# Mutating a nanobody against a MADF domain

The target was a MADF domain-containing protein, possibly just one domain of it. Its binding site was mostly helical and rich in lysine and arginine.

Target sequence: MSSKLFDTIEFLKSYEEHPCLWNKTIPDFHNRLKRDAAEEQLLPISGLANIKELHAKIRSIRGTYNQEVAKINKSMRTGSGTSDIYKPKLQWFSYADSFLRKNVDLNMQTESNLVS

Starting nanobody: EVQLVESGGGLVQPGGSLRLSCAASGFTISTYNMAWFRQAPGKEREFVAESDIDGTLTYGASVVGRFTMSRDDSKNTVYLQMNSLRAEDTAVYYCAAYRDPYSEDYEEYWGQGTLVTVSS

This is the structural model for those sequences.
């Protein structure tokens, strides 16, 4: 039933096993056959009705994650120390962050506007 | 710079209507899938509607029959007509634009959101 609780962490564990769905730096990210196969494996795990709903869920998770990263980055520009840095309250943030973090050290590049 | 700017949110009574707009700048929406998502306080972001580049419309189950999405490529804008509004439609509504990930130019953009409150 669609009213059952969605377990975002369990979904993310399966999603992580398919880098072609999230790792823009590898050629498989653009590979239709690899992405289609990964999505067909994820769909039953998600409990969603079809691939379009799966795409929407992934987009929702990625959009929410990116918003939390943006809050962290903003707090680094305005904070005076590590205790002032925004801490996401999402239970699944740290898990998503373990593999979705961009390959660029944002602390050293675009967030260099930290108060110093 | 790429921007998506949502507007048209506000306070409305149950059973009322609102029309949201999302104006794009820095890119042309005609080659993008365009979508609306919403996020109620304390809840996960939820799919609302999508218009793909072919004009095919898809709706979330909670809004089908009540919401209508459209796009106007000449104004670089998409719309969400929201009818028969209910308290559970209260949320920040976000516009999103994205291309097919099979393209080397895969990009995904989000707006800042517009608040819709359905309350008597």
């Amino acid at each position: 039933m669609s009213s059952k609780l969605f377990d975002t962490i369990e979904f993310l564990k399966s999603y992580e096993e398919h880098p072609c769905l999230w790792n823009k730096t590898i050629p498989d990210f653009h590979n239709r056959l690899k992405r289609d196969a990964a999505e067909e494996q994820l769909l039953p795990i998600s409990g969603l009705a079809n691939i379009k709903e799966l795409h929407a869920k992934i987009r929702s998770i990625r959009g929410t994650y990116n918003q939390e990263v943006a809050k962290i980055n903003k707090s680094m520009r305005t904070g005076s120390g590590t205790s002032d840095i925004y801490k996401p309250k999402l239970q699944w943030f740290s898990y998503a962050d373990s593999f979705l973090r961009k390959n660029v050290d944002l602390n050293m590049q675009t967030e260099s506007n930290l108060v110093s | 710079e790429v921007q998506l700017v949502e507007s048209g949110g506000g306070l409305v009574q149950p059973g009322g209507s609102l029309r949201l707009s999302c104006a794009a700048s820095g890119f042309t929406i005609s080659t993008y899938n365009m979508a609306w998502f919403r996020q109620a306080p304390g809840k996960e972001r939820e799919f609302v509607a999508e218009s793909d580049i072919d004009g095919t419309l898809t709706y979330g189950a909670s809004v089908v029959g009540r919401f209508t999405m459209s796009r106007d490529d000449s104004k670089n804008t998409v719309y969400l007509q929201m009818n028969s509004l209910r308290a559970e439609d209260t949320a920040v509504y976000y516009c999103a634009a994205y291309r097919d990930p099979y393209s080397e130019d895969y990009e995904e953009y989000w707006g800042q959101g517009t608040l819709v409150t359905v309350s008597s």

Residues are numbered sequentially along each chain, without an antibody numbering scheme. All structures were computed, and every verdict on binding is a prediction drawn from the modeled interface.

## Y98M

The nanobody's Y98, in CDR3, lay against target R59. Methionine brought a large predicted loss, with no reliable binding pose. A flexible, nonpolar chain may be a poor substitute for a ring beside arginine.

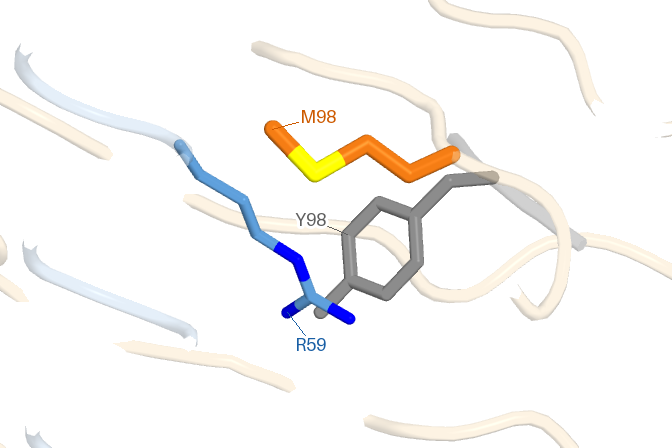
Y98M beside target R59, with the old side chain gray, the new one orange and target residues blue. These views use one predicted model apiece and draw its polar contacts as dashes; a bond that most other predictions lack is treated as absent in the text.

## Y106K + E108D

In CDR3, Y106 rested against target K24 and F29, while E108 formed a salt bridge with target R59. Predicted affinity was lower, and the pose became uncertain. Lysine's positive charge or aspartate's shorter reach could have been responsible.

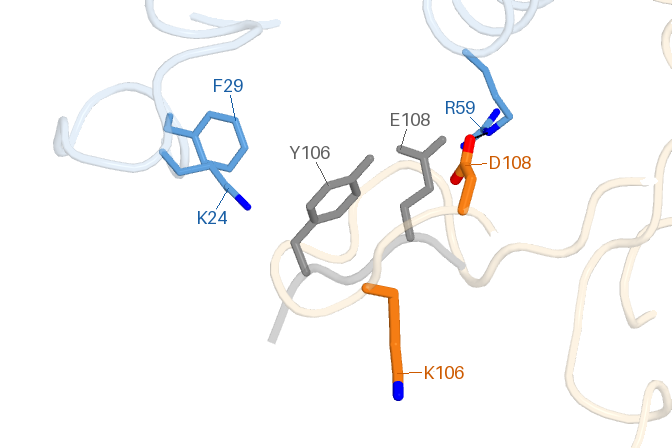
Y106K + E108D with target K24, F29 and R59.

## P101T + E108F

CDR3's P101 nestled against target F29 and R35, its backbone hydrogen-bonding to target H30. Replacing it along with the salt-bridging E108 was expected to hurt badly. No dependable pose emerged, perhaps because the loop lost both rigidity and a charge partner.

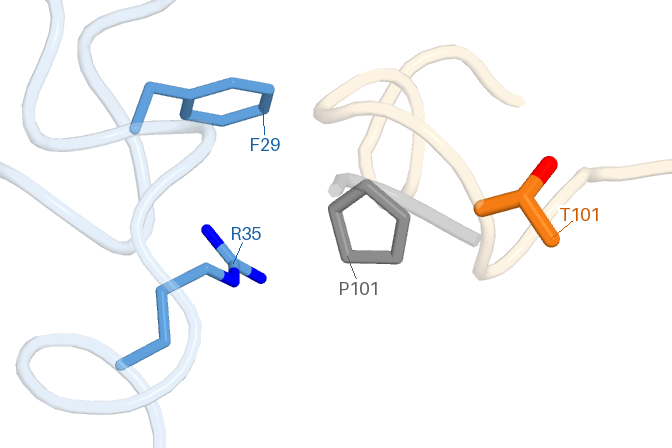
P101T laid onto the earlier pose, with target F29 and R35.

## Y98E

Glutamate replaced the tyrosine lying against target R59. Predicted affinity rose, making this the working design. E98 kept that contact, added a salt bridge to R59 and hydrogen-bonded to target H55. The nanobody's E50 also paired with R59, so charge complementarity probably explained the gain.

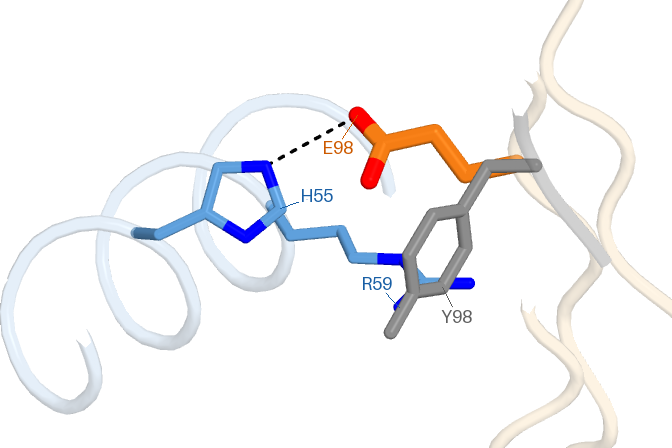
Y98E with target H55 and R59.

## E98T + P101D

These mutations replaced E98, the partner of target H55 and R59, and P101, which touched target H30 and R35. The predicted loss was large. The nanobody shifted, T98 only grazed R59, and D101 found no lasting contact. Either substitution could have unseated CDR3.

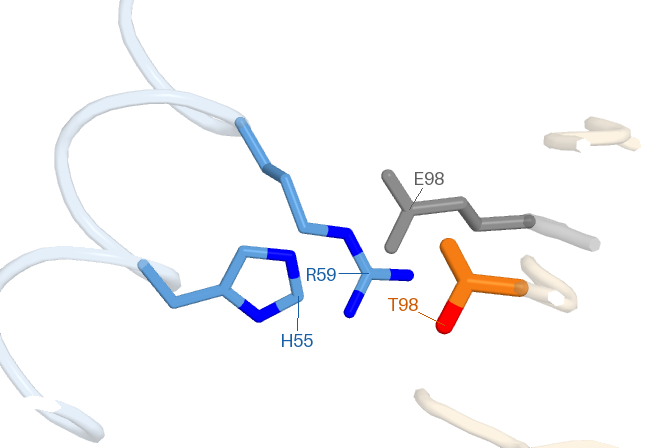
E98T with target H55 and R59.

## T58Y

T58, in CDR2, leaned on target K52. Tyrosine was expected to help and was carried forward. Y58 touched the same lysine, so the contacts gave no clear explanation, though a ring may cover its long side chain better.

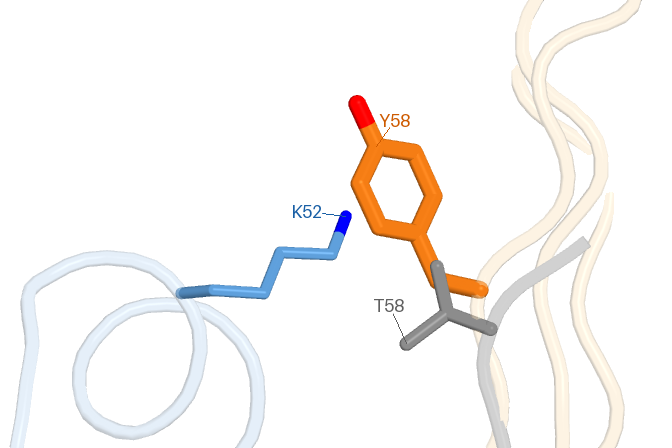
T58Y beside target K52.

## E108Q

In the working design, E108 now formed its salt bridge with target R62. With glutamine, predicted affinity was far lower and no trustworthy pose remained. The two side chains are similar in size, suggesting that the negative charge mattered.

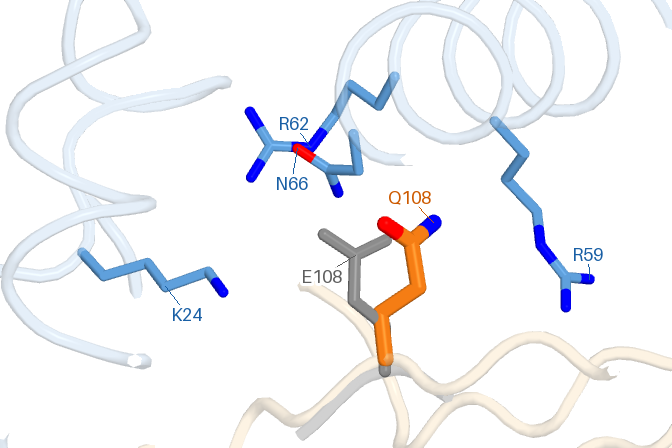
E108Q laid onto the earlier pose, with target K24, R59, R62 and N66.

## Y58K

Lysine replaced the Y58 ring that sat against target K52. This was expected to hurt considerably. K58 hardly reached K52, plausibly because it offered little packing surface to offset repulsion between like charges.

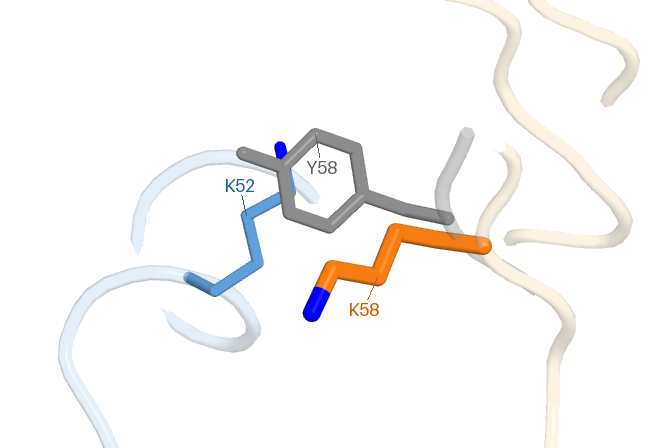
Y58K beside target K52.

## Y102T + E104I

In CDR3, Y102 lay against target R32 and R35, while E104 merely brushed target H30. The pair gave a predicted gain and joined the working design. T102 fitted against H30 and R32 and hydrogen-bonded to R32, whereas I104 stayed peripheral. The new bond may have helped, but neither mutation was tested alone.

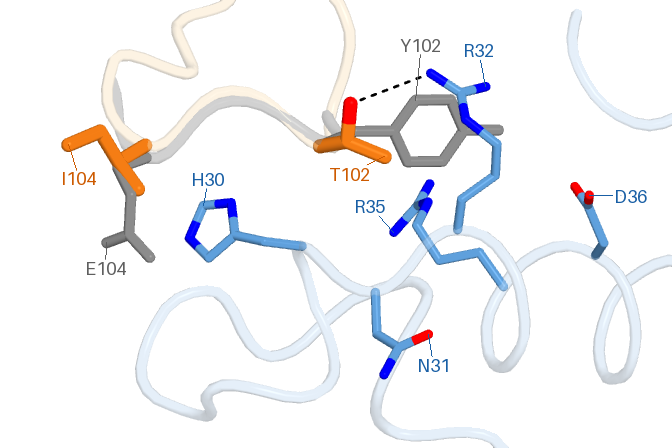
Y102T + E104I with target H30, N31, R32, R35 and D36.

## Y106Q

Besides contacting target K24 and F29, Y106 now hydrogen-bonded to target R62. Glutamine caused a steep predicted loss and left the pose unresolved. It can form hydrogen bonds, but probably could not replace the ring's broad surface.

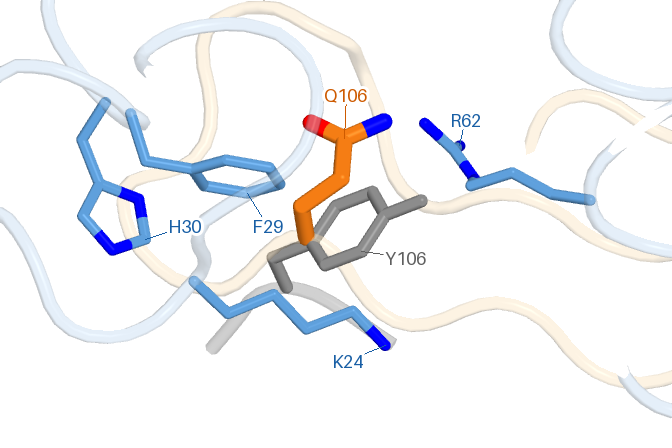
Y106Q laid onto the earlier pose, with target K24, F29, H30 and R62.

## N33Y

CDR1's N33 only skimmed target R59. With tyrosine, predicted affinity was essentially unchanged, and the working design stood. Y33 remained marginal too. Elsewhere on the nanobody, W110 gained contact with R59, while D52 lost its salt bridge to target K52.

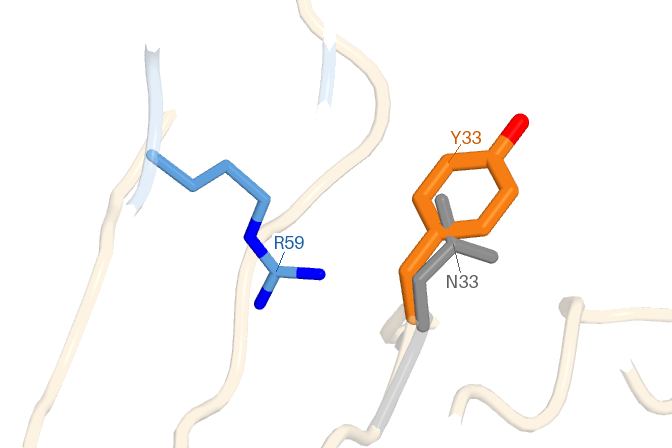
N33Y near target R59.

## T56F

The nanobody's T56, in CDR2, had no persistent target contact. Phenylalanine was expected to make little difference and was not kept. Although contacts rearranged elsewhere, F56 did not engage the target either, likely leaving its ring nothing to contribute.

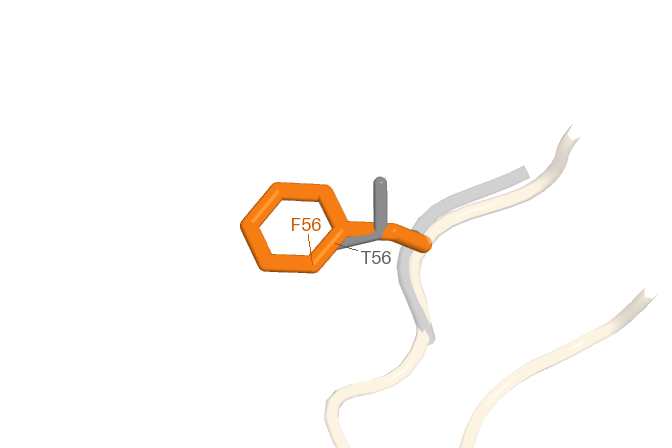
T56F, with no target residue close enough to draw.

## P101Q + T102Q

P101 contacted target H30 and R35, and T102 touched target H30 and hydrogen-bonded to R32. Two glutamines lowered predicted affinity. Q101 made only glancing contacts, while Q102 stayed against R32 without the hydrogen bond. Longer, floppier side chains may have fitted this stretch poorly.

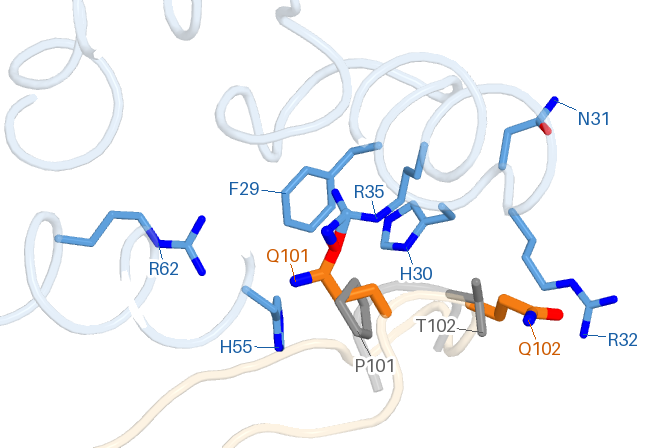
P101Q + T102Q with target residues including H30, R32 and R35.

## A96P + Y106L

A96, at the base of CDR3, scarcely met target R59, whereas Y106 engaged target K24, F29 and R62. Together, the mutations were expected to hurt severely, and no convincing pose was found. Proline may have distorted the backbone, or leucine may have been an inadequate replacement for the ring.

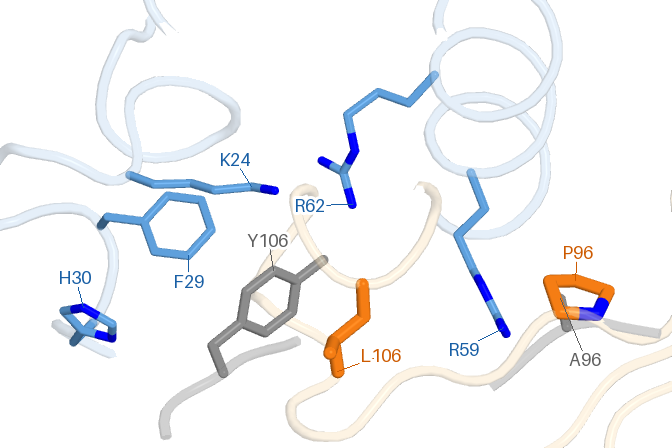
A96P + Y106L laid onto the earlier pose, with target K24, F29, H30, R59 and R62.

## Y58R + I104D

Y58 rested on target K52, and I104 lay at the fringe of target H30. Predicted affinity was higher, and both mutations were kept. R58 lay along K52, hydrogen-bonded to its backbone and formed a salt bridge with target E53. D104 stayed peripheral, while the nanobody's N33 gained a hydrogen bond to target R59. Arginine's reach and flat, hydrogen-bonding tip may explain the contrast with lysine, though D104 could have contributed.

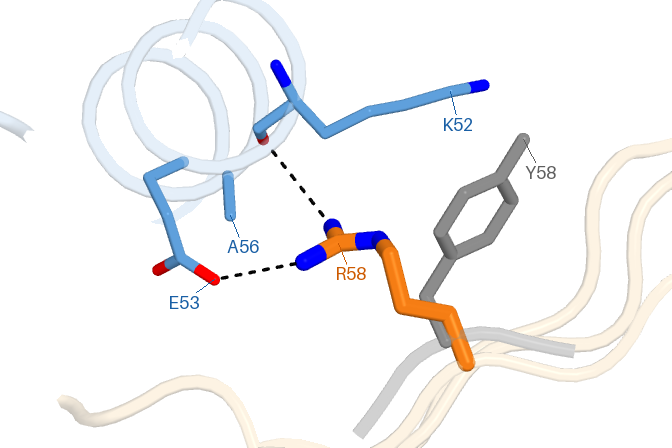
Y58R with target K52, E53 and A56.

## R58T

This mutation restored the original threonine where R58 had engaged target K52 and E53. A predicted loss followed, so arginine stayed. T58 still touched K52 but lacked the backbone hydrogen bond and the salt bridge, suggesting that arginine's added contacts were useful.

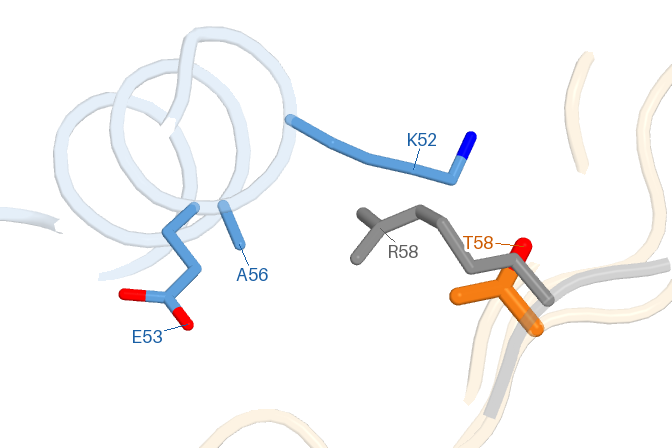
R58T with target K52, E53 and A56.

## P101M

P101 again sat against target F29 and R35, with its backbone bonded to target H30. Methionine was expected to hurt. The pose moved, M101 only brushed target R32 and R35, and the nanobody's D100 lost its salt bridge to R32. Proline probably held the loop in a shape that served its neighbors too.

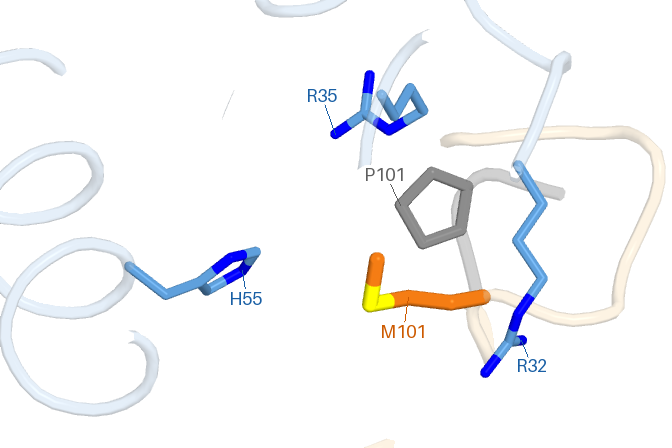
P101M with target R32, R35 and H55, the old binder laid onto the new pose.

## The final design

The best design differed from the start by T58R + Y98E + Y102T + E104D. Its predicted affinity was far higher, and its interface was modeled with confidence.

Final nanobody: EVQLVESGGGLVQPGGSLRLSCAASGFTISTYNMAWFRQAPGKEREFVAESDIDGTLRYGASVVGRFTMSRDDSKNTVYLQMNSLRAEDTAVYYCAAERDPTSDDYEEYWGQGTLVTVSS

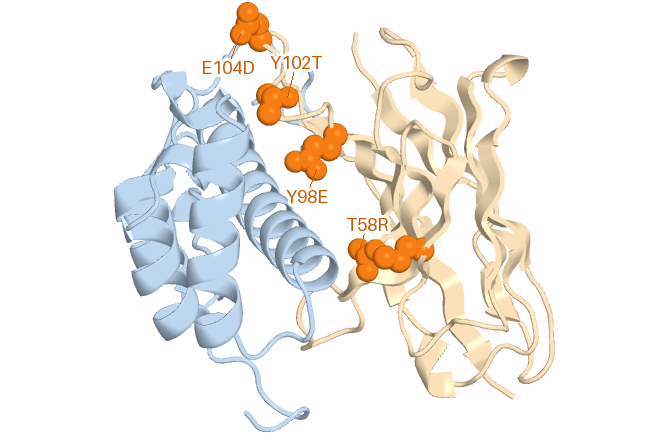
The final complex, with the target pale blue, the nanobody pale orange and changed side chains as orange spheres.

## What this target wants

The predictions favored acidic side chains facing the target's arginines, especially the nanobody's E98 at R59 and E108 at R62. Its E50, D52 and D100 added salt bridges to target R59, K52 and R32, respectively, but were never varied. Neither were framework residues F37, F47 and W110, which supplied packing around target A56 to G63.

In CDR3, the models preferred proline at 101 and tyrosine at 106, both beside target F29. Small, polar threonine at 102 suited target R32, though it was only changed alongside other mutations. At nanobody position 58, arginine was favored, likely for reaching both target K52 and E53, and tyrosine also outperformed threonine.

The predictions argued against neutralizing E108, replacing P101 or Y106, and placing methionine at 98 or lysine at 58. Aromatic rings at nanobody positions 33 and 56, which had little or no target contact, offered no predicted benefit.